The target is the bacterial antirepressor AbbA: MELSETDERILLENILDVARLDEEVRGLLAHFQTASDEELAELKQQIKAIESLRAQYRANLDYFGKR

The starting antibody Fv, numbered sequentially along each chain: VH: QVQLVQSGAEVKKPGSSVKVSCKASGGSLKFSIIGWVRQAPGQGLEWVGSVRAVYDTTNYARKFQGRVTITADKSSNIAYMELTSLRFEDTAVYYCARDPLYSSDDDDRDSDSNKEVWGQGTTVTVSS VL: QSALTQPPSASGSPGQSVTISCTGTYNGNLNGQFISWYQQHAGKVPKLMIFEAKPASSGVPDRFSGSKSGNTASLTVSGLQAEDEADYYCSSFKFPRFTAVFGGGTKLTVL

Predicted starting complex, target first:
């Protein structure tokens, strides 16, 4: 795939953002065992938001891969 | 409902430091991101930095790197922003804000976890 | 960080629609950046109006809407009213937000 310098920078940012979001999920999961019911509900909502965002980043990666 | 109340106005000399507090009530900061935004007189909004309270991780705007420290005390439910080596251009209103969880689900928009909450602002004046 | 460019001013008559642009975002949602619009009346704290093209809460009038296309996000205020006269800022950030960028602001005048 041929990428402009700008497209290459965006692709790299998306790859790094996926890794960052994976690390964020891992960190939140570490709190499940000790979380109160209120904290657990908040953790689940944050993980839901992160999973939705990961899907957006993966769609960007697929877009660049199909060009 | 979560509310953020900030410490009072400060008048500081150049070269000194200021530490602004941001106390949360009606909810915990533990799993929140607390951001700090400033606004100089007649100017726009400028992000200073943020803290992810659960991990104690921070991120600062490049222009403040080395001069700002943002912390969260989860036991007292207070976040802090300290700015050192003050200059005249640091004169501004400093806001704290809790980032919402950002859900696209309409049922979640009005939940307490999805609301972005701002403090009332703290005026810092740097004057000789 | 990417700069966000807004026109310094915008105006419209009561009842009309006004659109404020915000340029410099990458491919918007595709780049994983969230776009928000804030309203600020003189001497007041900023209020989040639009998050990702939708009203941020049920308290935001439906006449406020947002859109994104390419590297530009837009805020549209329809049915313009006198109380809409304020400064409007776009912002972009990544979730969880550790960095944010604000546009320079647009002063909206209701003629």

All structures and binding changes described here are computed predictions, not laboratory measurements.

The first mutant has tyrosine in place of heavy-chain Val54 and is predicted to destabilize the complex relative to the starting design. Val54, in CDR-H2, rests against the target's His31. The mutant cannot be placed reliably on the target, so its contacts are unknown, though the ring may be too large for the space. The starting design remains the parent.

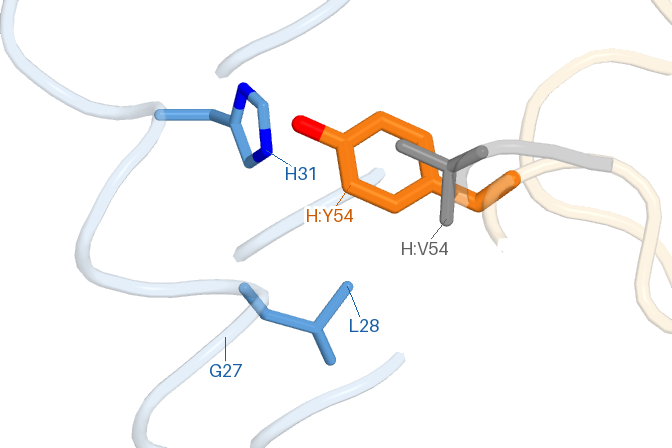
Tyrosine in place of heavy-chain Val54 with the target's Gly27, Leu28 and His31, showing the old side chain in gray, the new one in orange and target residues in blue. Each close-up shows one of several predicted models, with close polar atoms joined by dashes; the text counts only contacts that most of the models share.

Phenylalanine in place of heavy-chain Tyr55 is predicted to stabilize the complex. The tyrosine lies against the target's Glu24 and Gly27 and hydrogen-bonds to the backbone of Glu24 and Leu28. With the hydroxyl gone, the binder shifts and Phe55 finds no consistent partner. Heavy-chain Lys30 also loses its salt bridge to the target's Glu39, and heavy-chain Phe31 leaves the target's Glu42. These losses do not explain the gain. This mutant becomes the parent.

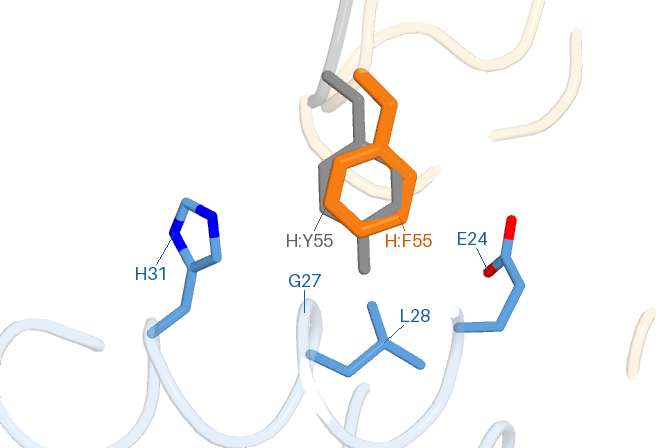
Phenylalanine in place of heavy-chain Tyr55, with the target's Glu24, Gly27, Leu28 and His31.

With glutamate in place of heavy-chain Arg52, the prediction is a less stable complex. This CDR-H2 arginine bonds to the target's Glu24 and Gln46 in the starting design, but has no lasting contact in the current parent. The mutant's placement is uncertain. A negative charge may be unwelcome near Glu24, and Arg52 stays.

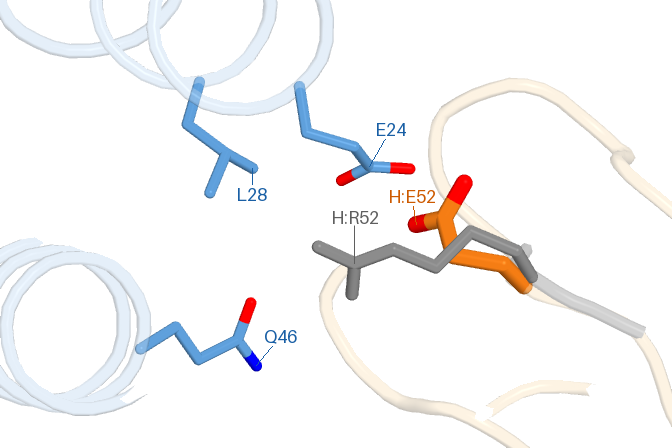
Glutamate in place of heavy-chain Arg52, laid onto the parent's pose, with the target's Glu24, Leu28 and Gln46.

Glycine in place of the same heavy-chain Arg52 is predicted to destabilize the complex severely. Again no dependable binding arrangement emerges. Since glycine is uncharged, repulsion cannot account for both results. The arginine probably contributes something itself, perhaps attraction to the acidic target or support for a loop that glycine would loosen. The parent is unchanged.

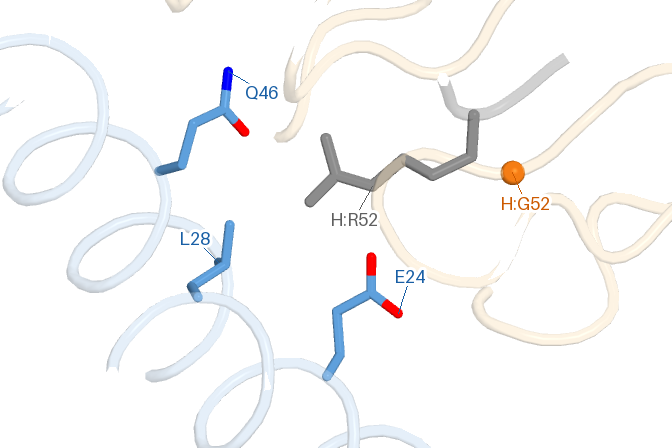
Glycine in place of heavy-chain Arg52, with the target's Glu24, Leu28 and Gln46.

A mutant with alanine in place of heavy-chain Phe31, in CDR-H1, is predicted to destabilize the complex. The parent's ring only grazes the target's Leu28 and Gln46. In the shifted mutant, alanine meets the target's Glu39 and Leu43, and its backbone hydrogen-bonds to Gln46. Contacts appear elsewhere too, including a salt bridge from heavy-chain Arg98 to the target's Glu42. Lost hydrophobic bulk may outweigh these additions, but the contacts do not show it. Phe31 stays.

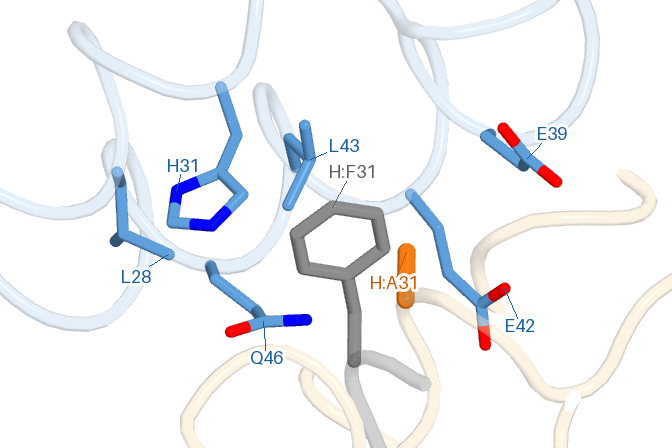
Alanine in place of heavy-chain Phe31, with the target's Leu28, His31, Glu39, Glu42, Leu43 and Gln46.

The next mutant combines phenylalanine in place of heavy-chain Tyr102, leucine in place of heavy-chain Ser113 and aspartate in place of light-chain Gly32, and predicted stability is about unchanged. None of the original residues holds the target consistently. In CDR-H3, Phe102 now touches the target's Ala59 and makes a backbone hydrogen bond to Gln56, while Leu113 lies against the target's Gln45, Lys48 and Ala49. Asp32, in CDR-L1, forms a salt bridge with the target's Arg67. The new contacts bring no net benefit, and their separate effects are unknown. None of these mutations is kept.

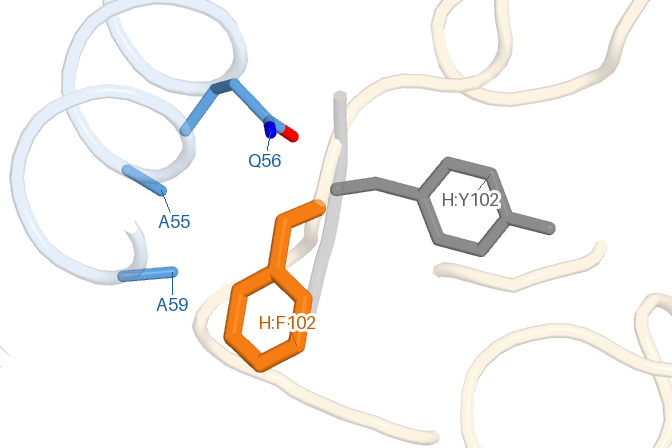
Phenylalanine in place of heavy-chain Tyr102, with the parent laid onto the mutant's pose and the target's Ala55, Gln56 and Ala59 drawn.

Asparagine in place of light-chain Phe95 is predicted to destabilize the complex, though with some doubt. This CDR-L3 ring has no persistent contact in the parent, although it meets the target's Ile50 and Leu53 in the starting design. Asparagine just brushes the target's Leu21 and Leu53, and the binder moves, restoring heavy-chain contacts with the target's Glu24, Glu39 and Glu42. A small polar amide plausibly suits the greasy patch less well. Phe95 is retained.

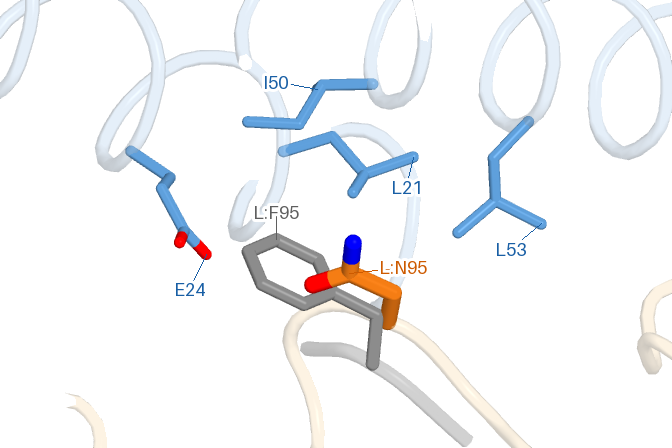
Asparagine in place of light-chain Phe95, with the target's Leu21, Glu24, Ile50 and Leu53.

The complex is predicted to be destabilized by isoleucine in place of heavy-chain Phe55. The parent's ring has no regular partner and the mutant has no trustworthy placement, so contacts offer no explanation. Both tyrosine and phenylalanine do better here, which suggests that a flat ring fits better than a branched chain. The parent keeps Phe55.

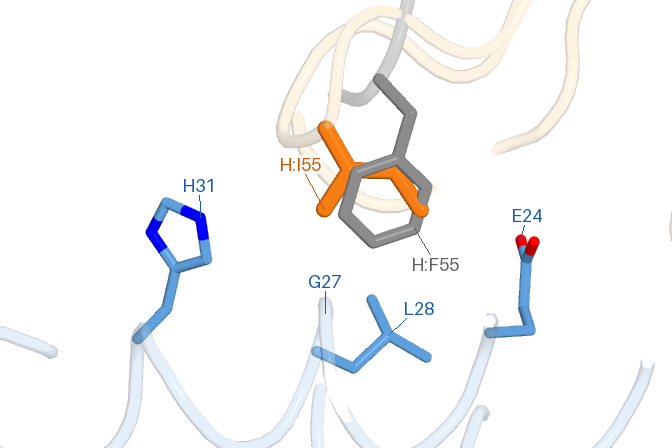
Isoleucine in place of heavy-chain Phe55, with the target's Glu24, Gly27, Leu28 and His31.

Glutamine in place of light-chain Arg97, in CDR-L3, is predicted to destabilize the complex. Neither residue engages the target consistently. The binder shifts, and heavy-chain Arg52 gains a hydrogen bond to the target's Tyr57, which does not explain the decline. Losing a positive charge may weaken attraction to this acidic target. Arg97 remains.

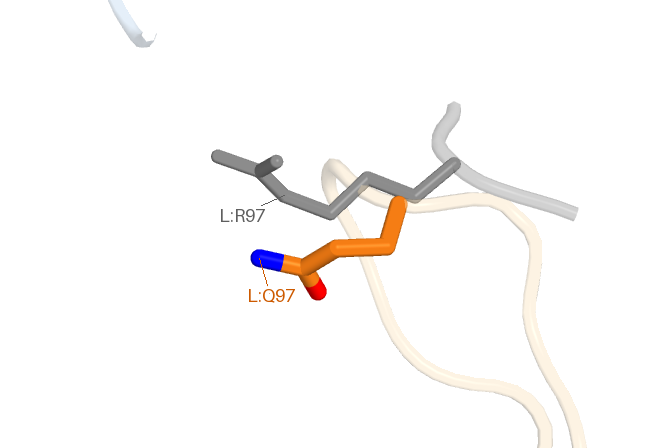
Glutamine in place of light-chain Arg97, with the parent laid onto the mutant's pose and no target residue near enough to draw.

Histidine in place of light-chain Asn31 leaves predicted stability essentially the same. The CDR-L1 asparagine makes no sustained contact, and histidine only skims the target's Ile10, apparently too lightly to matter. The mutation is not carried forward.

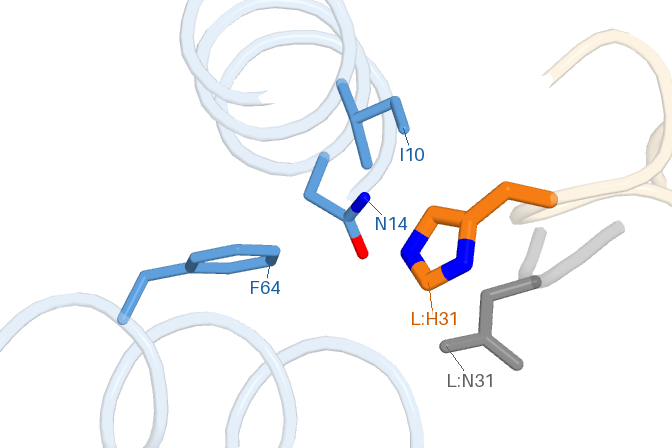
Histidine in place of light-chain Asn31, with the parent laid onto the mutant's pose and the target's Ile10, Asn14 and Phe64 drawn.

Together, leucine in place of heavy-chain Phe31, phenylalanine in place of heavy-chain Leu101 and tyrosine in place of heavy-chain Asp106 are predicted to stabilize the complex. Where Phe31 grazes the surface, Leu31 settles against the target's Glu42 and Leu43, with a backbone hydrogen bond to Gln46. In CDR-H3, Phe101 touches the target's Ala49 as leucine does, and position 106 has no firm contact before or after. The binder shifts, regaining the salt bridge from heavy-chain Lys30 to the target's Glu39 and losing that from heavy-chain Asp108 to the target's Lys48. No single mutation can be credited, and all three pass into the new parent.

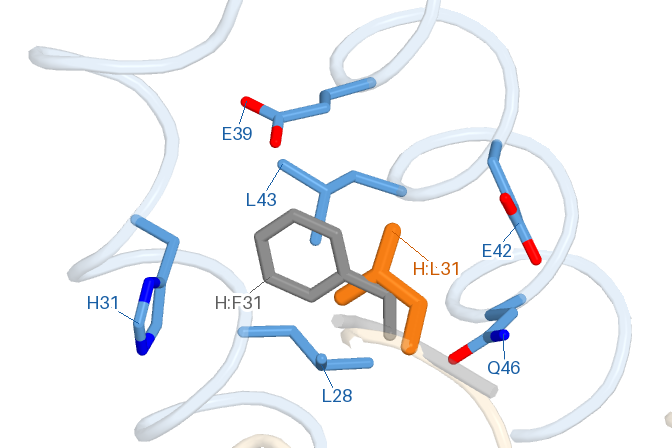
Leucine in place of heavy-chain Phe31, with the target's Leu28, His31, Glu39, Glu42, Leu43 and Gln46.

Isoleucine in place of light-chain Gly32 is predicted to stabilize the complex. Glycine scarcely reaches the target's Tyr57, whereas isoleucine nestles against Leu53, Gln56 and Tyr57. Light-chain Leu30 also comes to rest on the target's Ile10 and Phe64, and light-chain Arg97 gains a salt bridge to the target's Glu13. The added hydrophobic side chain probably fills a gap and helps seat the neighboring loops. This mutant is the new parent.

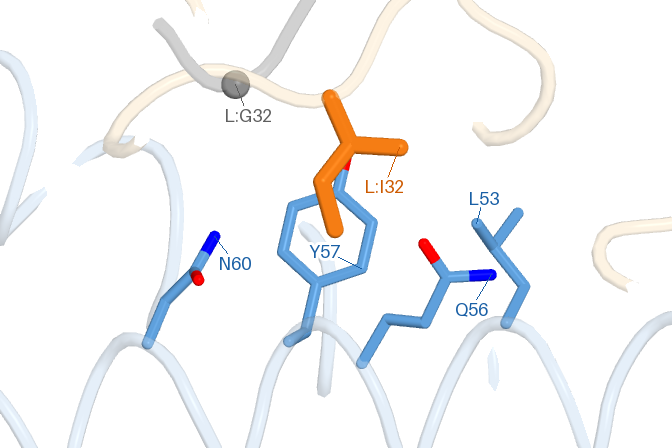
Isoleucine in place of light-chain Gly32, with the target's Leu53, Gln56, Tyr57 and Asn60.

Restoring phenylalanine in place of heavy-chain Leu31 has no appreciable effect on predicted stability. The ring keeps leucine's contacts with the target's Glu42, Leu43 and Gln46 and extends to Leu28, His31 and Glu39. Either large hydrophobic residue seems adequate, which suggests that the earlier triple mutant owes its gain more to heavy-chain Phe101, Tyr106 or both. Leu31 stays.

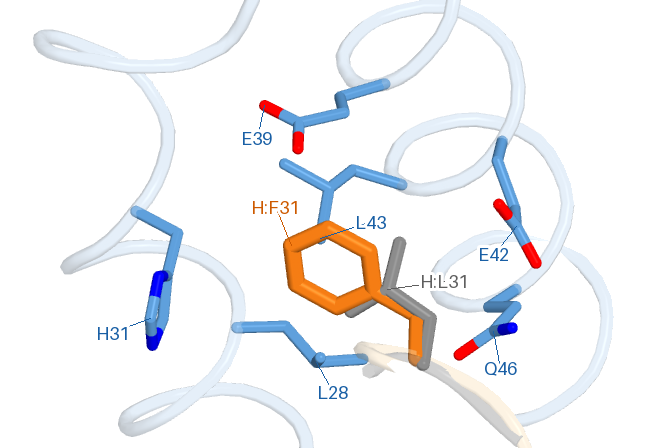
Phenylalanine in place of heavy-chain Leu31, with the target's Leu28, His31, Glu39, Glu42, Leu43 and Gln46.

With leucine in place of heavy-chain Lys30, the mutation is predicted to destabilize the complex. The lysine's salt bridge to the target's Glu39 gives way to glancing contact with His31 and Glu39. Heavy-chain Phe101 also withdraws from the target's Gln46, Ala49 and Ile50. Heavy-chain Tyr102 takes over at Gln46 and Ile50, and heavy-chain Arg98 pairs with the target's Glu42, apparently without making up the loss. The charge pair may help hold the heavy chain in position, and Lys30 is kept.

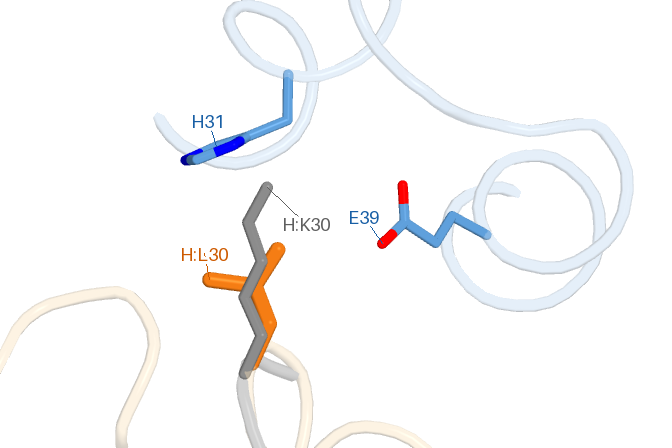
Leucine in place of heavy-chain Lys30, with the target's His31 and Glu39.

Aspartate in place of light-chain Arg97 is predicted to destabilize the complex sharply. In this parent, the arginine forms salt bridges with the target's Glu13 and Asp17 and lies along Arg20 despite their like charges. Aspartate retains only faint contact with Arg20. Heavy-chain Phe101 also loses the target's Gln46 and Ile50, while heavy-chain Tyr102 picks up the target's Glu24 and Gln46. Taken with the glutamine result, this suggests that removing the positive charge is costly and reversing it beside acidic residues is more so. The parent keeps Arg97.

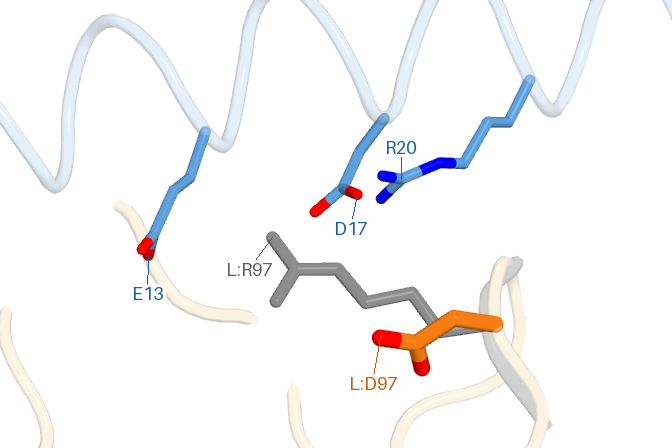
Aspartate in place of light-chain Arg97, with the target's Glu13, Asp17 and Arg20.

Tyrosine in place of light-chain Phe98, in CDR-L3, is predicted to stabilize the complex. Phenylalanine has no dependable contact, whereas tyrosine leans on the target's Glu24 and hydrogen-bonds to it. The added hydroxyl, a good donor for a carboxylate, is the likely source of the gain. The mutation is kept.

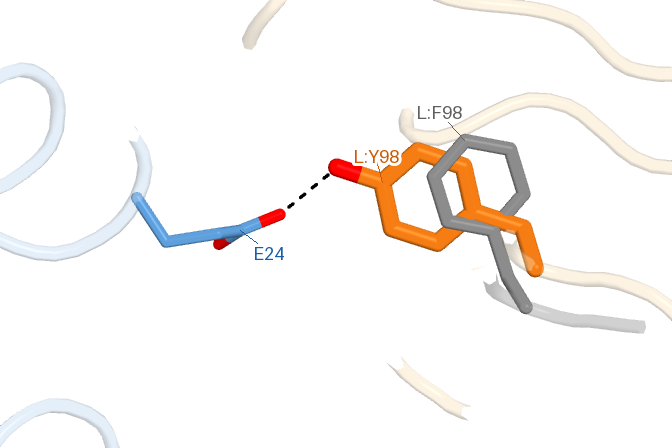
Tyrosine in place of light-chain Phe98, with the target's Glu24.

This last mutant is the best design overall, with a confidently modelled interface and far greater predicted stability than the start. It carries heavy-chain Leu31, Phe55, Phe101 and Tyr106, along with light-chain Ile32 and Tyr98.

Its sequence is: VH: QVQLVQSGAEVKKPGSSVKVSCKASGGSLKLSIIGWVRQAPGQGLEWVGSVRAVFDTTNYARKFQGRVTITADKSSNIAYMELTSLRFEDTAVYYCARDPFYSSDYDDRDSDSNKEVWGQGTTVTVSS VL: QSALTQPPSASGSPGQSVTISCTGTYNGNLNIQFISWYQQHAGKVPKLMIFEAKPASSGVPDRFSGSKSGNTASLTVSGLQAEDEADYYCSSFKFPRYTAVFGGGTKLTVL

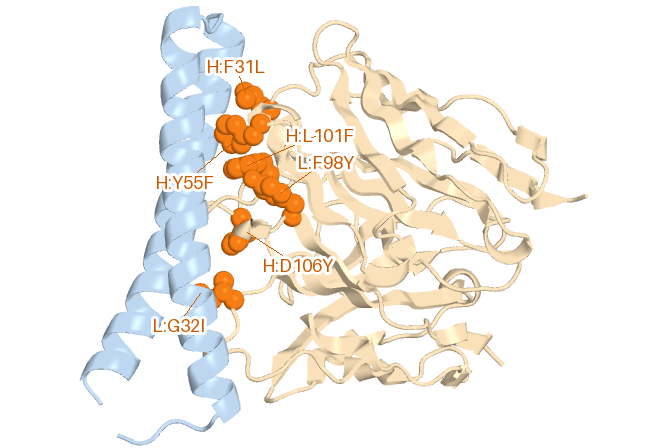
The whole final complex, with the target in pale blue, the binder in pale orange and side chains that differ from the start as orange spheres.

Against AbbA, the predictions favor hydrophobic coverage of the target's helices, combined with positive charges and hydrogen-bond donors facing its acidic residues. Light-chain Ile32, Phe34, Phe95 and Pro96, with heavy-chain Phe101, cover the patch around the target's Leu21, Ala49, Ile50, Leu53 and Tyr57, and light-chain Leu30 reaches the target's Phe64. Heavy-chain position 31 does well with leucine or phenylalanine beside the target's Leu43. Heavy-chain position 55 prefers phenylalanine, which finally lies across the target's Glu24, Gly27 and Leu28.

The favored polar pairings are heavy-chain Lys30 with the target's Glu39, light-chain Arg97 with the target's Glu13 and Asp17, and both heavy-chain Arg52 and light-chain Tyr98 with the target's Glu24. The predictions argue against removing any of those positive charges or making either arginine acidic. They also disfavor tyrosine at heavy-chain 54, isoleucine at heavy-chain 55, alanine at heavy-chain 31 and, less certainly, asparagine at light-chain 95. Extra contacts alone do not ensure a more stable predicted complex.